# Reading a Nanobody Interface on a Glutaredoxin Domain

## The site

A proline held between two glycines is the most distinctive feature of this site. It belongs to a loop of a glutaredoxin domain-containing protein from Micrococcales, and the sequence shown may be only one domain of that protein. The binder is a nanobody, a single antibody domain that reaches its target mainly through loops called CDRs.

Target sequence: MTAPVPVTVYSKPSCVQCTATKRHLDRKHITYEEDDATTDGNLAAILSLGHKAAPVVVIAPDGPGSELSWAEYRPDLIDALAENRIDDIRNALDRKAT

Starting nanobody: QVQLVESGGGLVQAGDSLTLSCAASGRTFIIRVMGWFRQHPGKEREFVASISWSGGSTYYADSVKGRFTISRDDVKNMVYLQMNSLKPEDTAVYYCAAKFGDNIKNPYVGYAYWGQGTQVTVSS

Folding the sequences together gives this model.
């Protein structure tokens, strides 16, 4: 029995990919906190993660300071998260394992 | 580009008080929230306290409420953690962290800059 991985979703209104992301997380029974992608502070946070657009999903598999994140609707990563396949997520986000 | 430096750690006895300081330098105008975290040996970092850079809102972990107080000095770009009634279980490396985002209650996202930590050891 392990604690759920903390998940935060930055989203904005009138955002098709944001809706898709939240619906997929809900379908997989993943609990998440939602925050507003459009405030100046949260936009700065998104940019510091290397992303430019909502949605941005942030997970913290090893607690504070362990963030992994992605932008846009990524059903492959949501599925991996639901199955607790965190290393698969790390590998996908690394784009090149060299 | 923000640098954070903690100071004030040390060895104290149970029941003592200690004040930690965190000096922020660089592009500090981008900081929205400052936080203190701690890490016990072999465990994940855990949240201790946070304060908004403006407005003065604070938030505390349940394990430290009533004993610890976070405060700030805007002119000096300093954040403080006053730790009273220290217990052996407060023994940890304490980290200062700077957050761009606005939510003082979510410790899992937005803390982009971290100090190198200061050791606090509380003997019984």
């Amino acid at each position: 029995m392990t604690a759920p991985v903390p998940v935060t979703v930055y989203s904005k209104p009138s955002c098709v990919q944001c809706t898709a992301t939240k619906r997929h997380l809900d379908r997989k029974h993943i609990t998440y906190e939602e925050d507003d992608a459009t405030t100046d502070g949260n936009l700065a946070a998104i940019l510091s993660l290397g992303h430019k657009a909502a949605p941005v999903v942030v997970i913290a598999p090893d607690g504070p300071g362990s963030e992994l994140s992605w932008a846009e609707y990524r059903p492959d990563l949501i599925d991996a998260l639901a199955e607790n396949r965190i290393d698969d997520i790390r590998n996908a986000l690394d784009r090149k394992a060299t | 580009q923000v640098q954070l430096v903690e100071s004030g750690g040390g060895l104290v006895q149970a029941g003592d008080s200690l004040t930690l300081s965190c000096a922020a330098s660089g592009r500090t105008f981008i900081i929205r929230v400052m936080g203190w975290f701690r890490q016990h040996p072999g465990k994940e970092r855990e949240f201790v306290a946070s304060i908004s850079w403006s407005g003065g809102s604070t938030y505390y972990a349940d394990s430290v409420k009533g004993r610890f107080t976070i405060s700030r000095d805007d002119v000096k770009n300093m954040v403080y953690l006053q730790m009273n009634s220290l217990k052996p279980e407060d023994t940890a490396v304490y980290y200062c962290a700077a957050k761009f985002g606005d939510n003082i209650k979510n410790p899992y996202v937005g803390y982009a800059y971290w100090g190198q930590g200061t050791q606090v050891t509380v003997s019984s």

Both chains are numbered sequentially from their first residue. The proline is the target's P64. In the starting model, the binder's Y108, F37 and W114 all pack against it, while the binder's E44 lies close to D62, a residue of like charge. Further along, the binder's F100 rests on A44, A45 and S48 of a target helix, and its D102 bonds to T39 and N42 near that helix's start. The binder's V109 packs on T8, Y10 and V58 in the target's strands, and its N106 hydrogen-bonds to T8.

Structures and effects on binding alike are computed here; nothing was measured at the bench. Each variant below is compared with the parent, the best design so far.

## R32W, G101P and Y108R

Problem: Three swaps arrive together: R to W at position 32 in CDR1, G to P at position 101 in CDR3, and Y to R at position 108 in CDR3. In the parent, R32 packs on the target's D40 and G41, G101 lies lightly against G41, N42 and A45, and Y108 covers P6, A60, G63 and P64. Can the interface take all three?

Solution: The variant is a far poorer predicted binder, so the parent stays as it is. The model gives no reliable placement for the new side chains, and so no new contacts to read. The swaps remove a positive charge near D40 and an aromatic ring near P64, but made together they cannot be blamed separately.

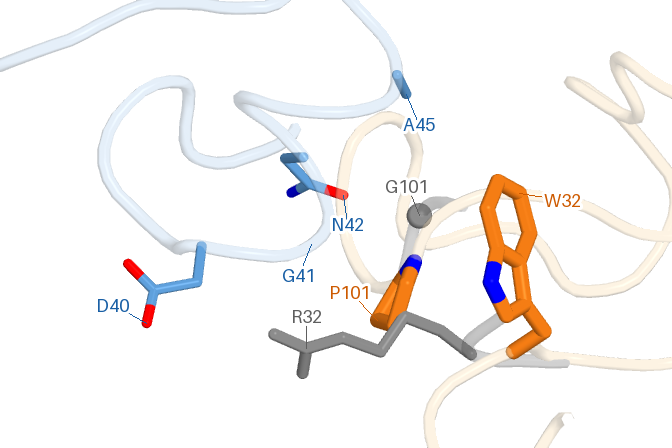
R32W and G101P laid onto the earlier design's pose, near target residues D40, G41, N42 and A45, with old side chains gray, new ones orange and target residues blue. These views use one predicted model apiece and draw its polar contacts as dashes; the text counts only contacts that most of the models share.

## I30S

Problem: Swap I to S at position 30, in CDR1. The isoleucine has no steady contact with the target. Does replacing a greasy side chain with a small polar one matter here?

Solution: It does: this is a better predicted binder, and S30 is carried forward into the new parent. Serine makes no steady contact with the target either, so the contacts do not explain the gain.

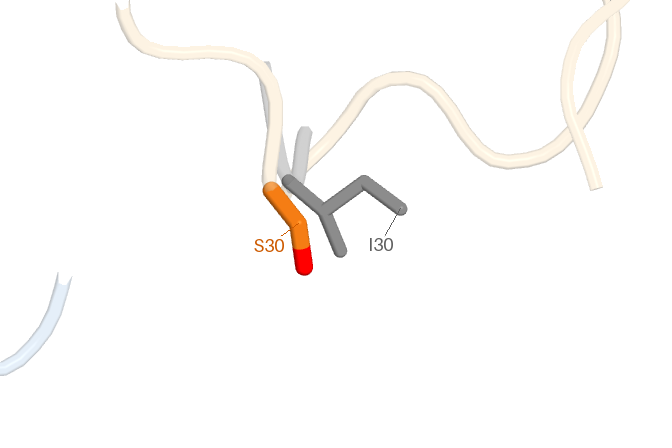
The I30S swap, with no target residue close enough to be drawn.

## D102N

Problem: Swap D to N at position 102, in CDR3. The aspartate hydrogen-bonds to the target's T39, and its backbone hydrogen-bonds to N42. Asparagine is almost the same size and still polar, but carries no charge. Is polarity enough?

Solution: Apparently not, since the variant is a far poorer predicted binder and D102 stays. The modelled pose is too uncertain to show what asparagine would touch. With size nearly unchanged, the lost negative charge is the likeliest reason.

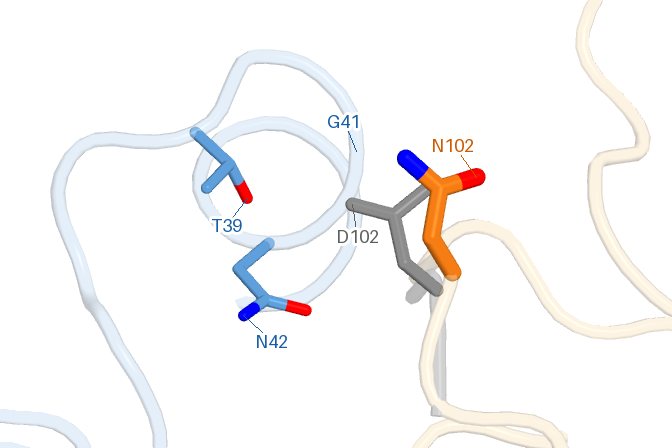
D102N laid onto the earlier design's pose, near target residues T39, G41 and N42.

## Y108W

Problem: Swap Y to W at position 108, in CDR3. The tyrosine packs on the target's P6, A60, G63 and P64. Tryptophan is also aromatic, but larger and without the hydroxyl. Will one ring system do as well as another?

Solution: The tryptophan variant is a poorer predicted binder, though not drastically so, and the parent keeps Y108. W108 packs on the same four target residues, so the contacts do not account for the drop.

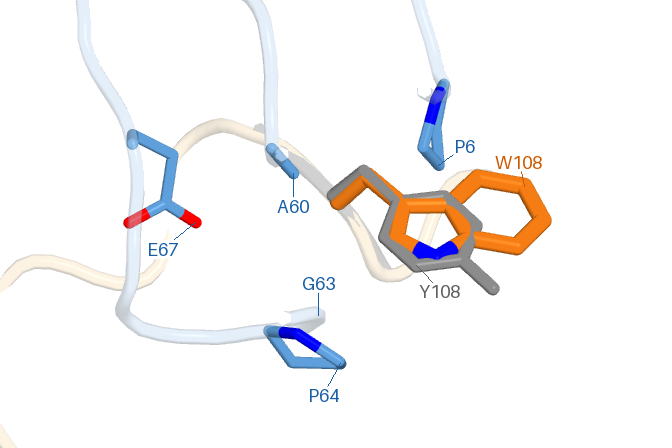
The Y108W swap, near target residues P6, A60, G63, P64 and E67.

## A112F

Problem: Swap A to F at position 112, late in CDR3. The alanine only grazes the target's S48. What happens when a large aromatic side chain takes its place?

Solution: Phenylalanine makes a better predicted binder, and F112 joins S30 in the parent. The new side chain packs on the target's A45, S48 and L49. The likely reason is size: a larger nonpolar surface covers a stretch of helix that alanine leaves mostly bare.

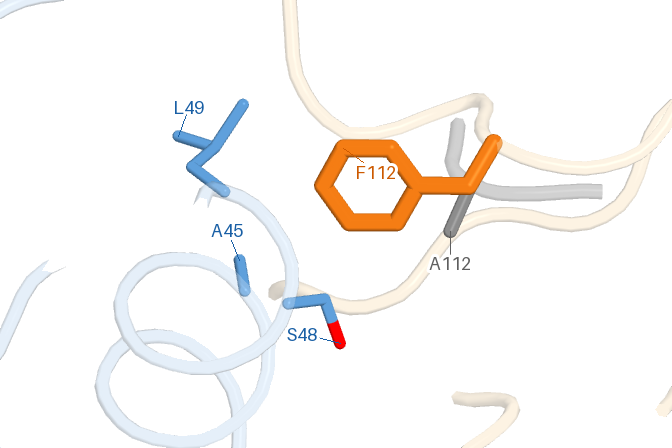
The A112F swap, near target residues A45, S48 and L49.

## F100V

Problem: Swap F to V at position 100, in CDR3. The phenylalanine packs on the target's A44, A45 and S48. Valine is still nonpolar, but much smaller. Is a greasy side chain of any size sufficient?

Solution: Not in this parent, where the variant is a far poorer predicted binder. F100 is kept. Valine's placement is unreliable in the model, so no contacts can be compared. With nothing else altered to compensate, the smaller side chain probably covers too little of the helix.

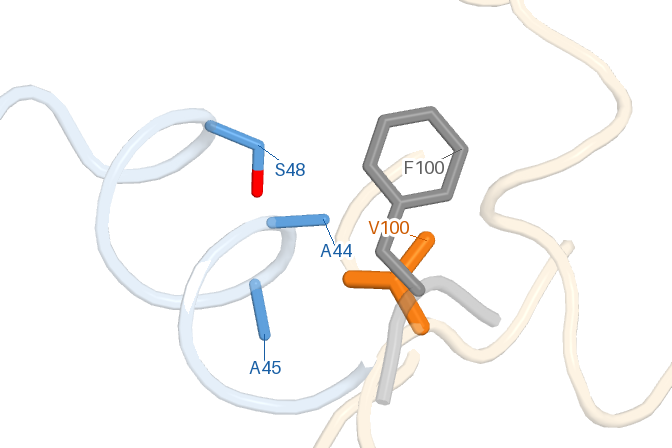
The F100V swap, near target residues A44, A45 and S48.

## Y111K

Problem: Swap Y to K at position 111, in CDR3. The tyrosine makes only slight contact with the target's E67. Lysine brings a positive charge to the neighborhood of that acid. Does the charge outweigh the lost ring?

Solution: A far poorer predicted binder results, and Y111 remains in the parent. No dependable pose shows where the lysine goes. The tyrosine's slight contact cannot explain so large a fall; its aromatic ring may matter in some way the contact record does not show.

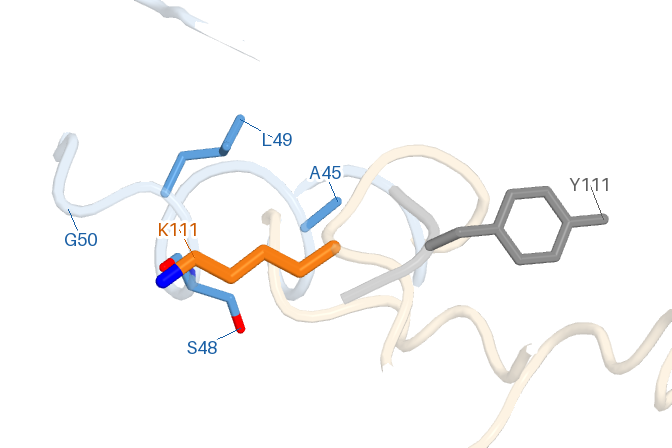
Y111K laid onto the earlier design's pose, near target residues A45, S48, L49 and G50.

## G101S

Problem: Swap G to S at position 101, in CDR3. Here the glycine's backbone hydrogen-bonds with the backbone of the target's G41. Serine adds only a small polar side chain. Is there room for it?

Solution: The prediction says no: the variant is a far poorer predicted binder, and the parent keeps G101. The model cannot place serine with any certainty. Even a small side chain may be too much where the two backbones come this close.

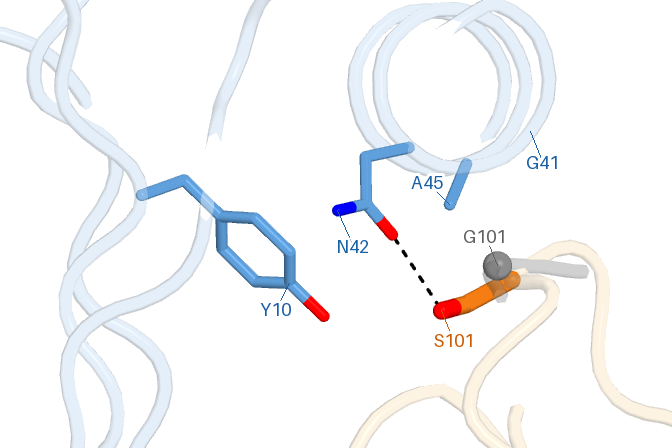
The G101S swap, near target residues Y10, G41, N42 and A45.

## V109L

Problem: Swap V to L at position 109, in CDR3. The valine packs on the target's T8, Y10 and V58. Leucine is equally nonpolar and slightly larger. Does extra bulk improve the packing?

Solution: Leucine gives a far poorer predicted binder, so V109 stays. L109 still packs on T8 and Y10 but loses V58. The added size probably fits this spot badly.

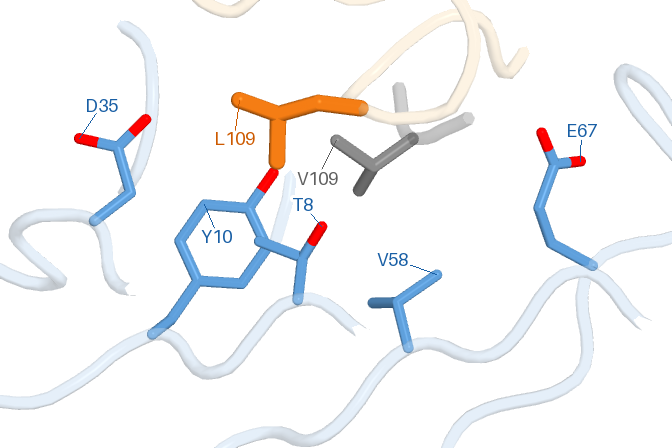
The V109L swap, near target residues T8, Y10, D35, V58 and E67.

## Y108L

Problem: Swap Y to L at position 108, in CDR3. The tyrosine still packs on the target's P6, A60, G63 and P64. Leucine keeps a nonpolar side chain but gives up the ring. Is greasiness what this loop needs?

Solution: It seems not to be enough. The leucine variant is a far poorer predicted binder, and Y108 is retained. The model offers no trustworthy contacts for leucine. Loss of the flat aromatic face against the prolines is a plausible reason.

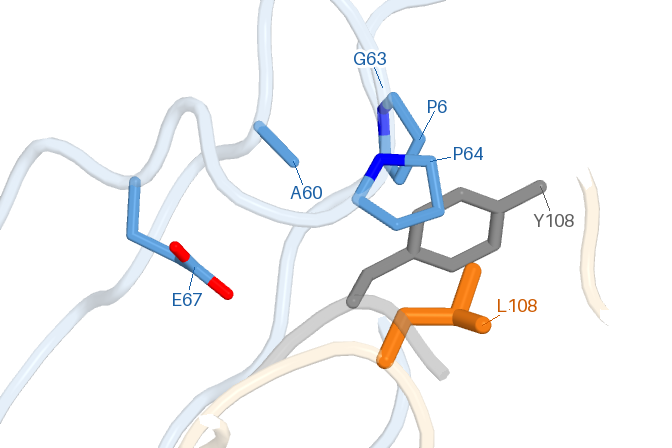
Y108L laid onto the earlier design's pose, near target residues P6, A60, G63, P64 and E67.

## V33I, F100V and V109T

Problem: Three swaps come as a set: V to I at position 33 in CDR1, and F to V at position 100 and V to T at position 109, both in CDR3. V33 has no steady target contact, F100 packs on the target's A44, A45 and S48, and V109 packs on T8, Y10 and V58. How does the set fare?

Solution: Together they make a better predicted binder, and all three enter the parent. V100 packs on A44 and A45, while I33 has no steady contact. T109 keeps its three neighbors and adds a hydrogen bond to Y10. Elsewhere, the binder's D102 side chain gains a hydrogen bond to the backbone of G41, and its N103 packs on and hydrogen-bonds to D35. The added polar bonds may outweigh the smaller side chain at 100, but no single swap can take the credit.

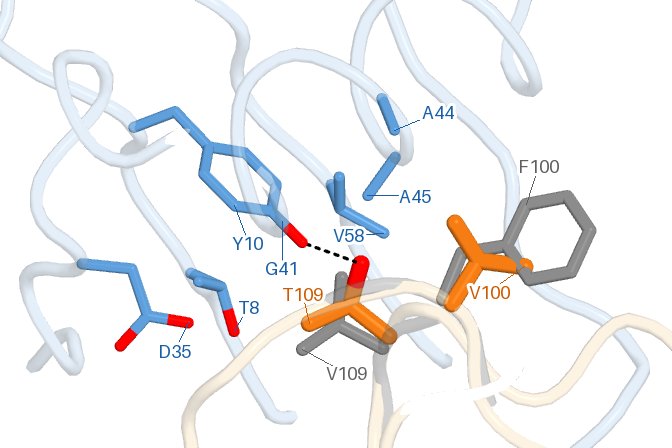
The V109T and F100V swaps, near target residues T8, Y10, D35, G41, A44, A45 and V58.

## G101P, Y108K and F112H

Problem: Three CDR3 swaps again: G to P at position 101, Y to K at position 108, and F to H at position 112. G101 lies lightly against the target's G41, N42 and A45, Y108 packs on P6, A60 and P64, and F112 packs on A45, S48 and L49. Can this denser interface absorb them?

Solution: This variant is a far poorer predicted binder, and the parent is unchanged. None of the three new residues has a dependable placement. Two nonpolar contact surfaces give way to more polar side chains, which may contribute, but the swaps cannot be separated.

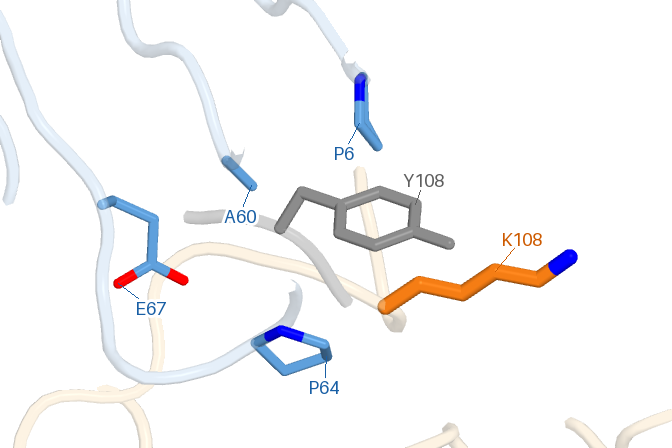
Y108K laid onto the earlier design's pose, near target residues P6, A60, P64 and E67.

## P107I

Problem: Swap P to I at position 107, in CDR3. The proline makes slight contact with the target's P64 and E67. Isoleucine is nonpolar too, but lacks the ring that stiffens the chain. Does a residue with so little contact matter?

Solution: It matters a great deal in the prediction: the variant is a far poorer predicted binder, and P107 stays. I107 keeps only a light touch on P64. The binder's D102 side chain gains a hydrogen bond to the backbone of N42, but its T109 no longer packs on Y10. Losing proline's stiffness may disturb the loop around it.

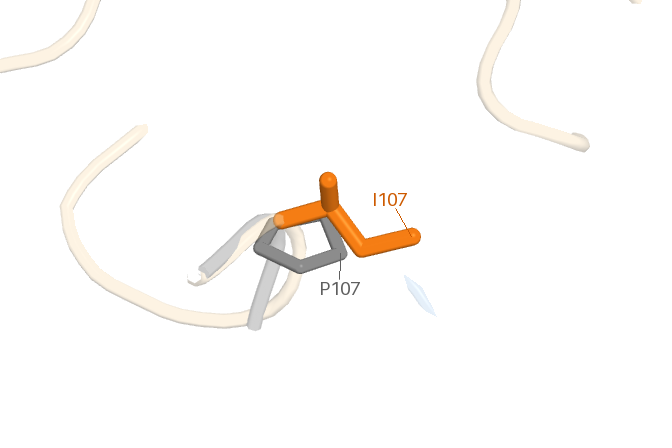
The P107I swap, with no target residue close enough to be drawn.

## G101L

Problem: Swap G to L at position 101, in CDR3. The glycine lies lightly against the target's G41, N42 and A45. Could a large nonpolar side chain find a place on the helix?

Solution: No such place appears, and the variant is a far poorer predicted binder. The parent keeps its glycine. Leucine's position is not reliably modelled, but its bulk is the probable problem at so close an approach.

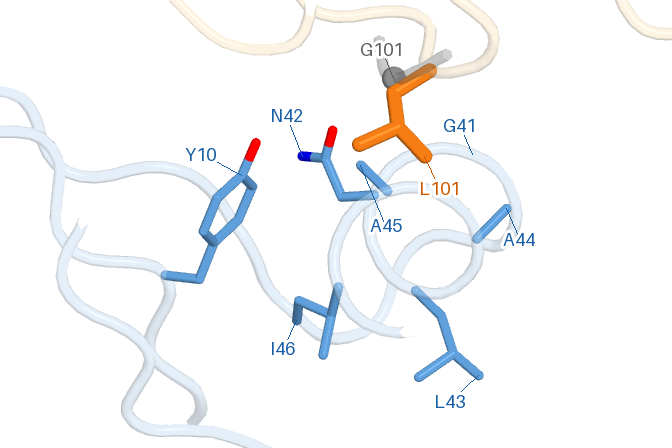
G101L laid onto the earlier design's pose, near target residues Y10, G41, N42, L43, A44, A45 and I46.

## D102R, Y108H and F112I

Problem: Three CDR3 swaps are made at once: D to R at position 102, Y to H at position 108, and F to I at position 112. The D102 side chain hydrogen-bonds to the target's T39 and to the backbone of G41, and the residue also packs on G41; its own backbone bonds to N42. Y108 packs on P6, A60 and P64, and F112 on A45, S48 and L49. Does the interface survive?

Solution: The combination is a far poorer predicted binder, and the parent stands. The new side chains cannot be placed reliably. Reversing the charge at 102 is a likely contributor, but its share cannot be told from that of the other two swaps.

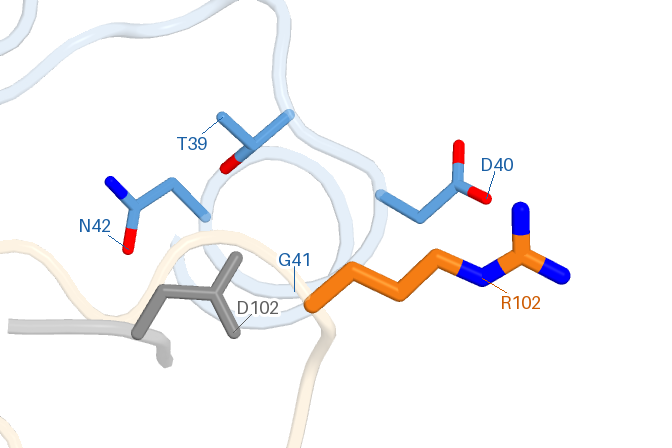
D102R laid onto the earlier design's pose, near target residues T39, D40, G41 and N42.

## P107V

Problem: Swap P to V at position 107, in CDR3. The proline lightly touches the target's P64 and E67. Valine is compact and nonpolar, but again has no ring in the chain. Can it stand in?

Solution: Valine yields a far poorer predicted binder, so P107 is kept. V107 grazes P64 alone. The backbone of the binder's G110 gains a hydrogen bond to E67, yet N103 no longer packs on D35, and T109 loses both its packing and its hydrogen bond with Y10. A less rigid loop could explain these distant losses.

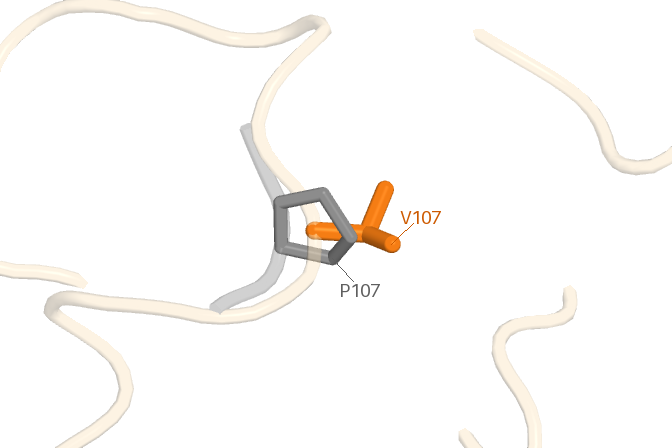
The P107V swap, with no target residue close enough to be drawn.

## The best design

The overall best is the parent carrying I30S, V33I, F100V, V109T and A112F. It is a far better predicted binder than the starting nanobody.

Final nanobody: QVQLVESGGGLVQAGDSLTLSCAASGRTFSIRIMGWFRQHPGKEREFVASISWSGGSTYYADSVKGRFTISRDDVKNMVYLQMNSLKPEDTAVYYCAAKVGDNIKNPYTGYFYWGQGTQVTVSS

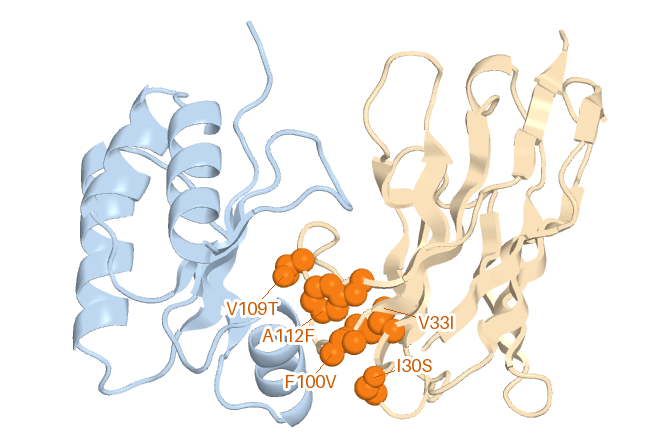
The whole final complex, with the target pale blue, the binder pale orange and the side chains that differ from the start shown as orange spheres.

## What this target wants from a binder

Around the target's P64, P6 and A60, the predictions favor tyrosine at binder position 108. Tryptophan is poorer and leucine far poorer; arginine, lysine and histidine appear only in failed combinations, so their separate effects are unknown. F37 and W114 also pack on P64 but were never varied. Nor was E44, whose charge near D62 remains an open question.

Near the start of the target's helix, the predictions favor a negative charge at 102 and glycine at 101. Neutral asparagine is far poorer at 102, as are serine and leucine at 101, so avoid adding side chains there.

Along the helix, a large aromatic at 112 is favored over alanine, as it covers A45, S48 and L49. Position 100 depends on its surroundings: valine is far poorer alone, yet acceptable alongside I33 and T109.

At the strands, avoid leucine at 109. Threonine, similar in size to valine and able to hydrogen-bond to Y10, belongs to a favored set, though its own share is unproven.

Finally, do not judge a residue by contact alone. The predictions favor keeping P107 and Y111, which scarcely meet the target, and prefer serine to isoleucine at 30, which does not steadily meet it at all.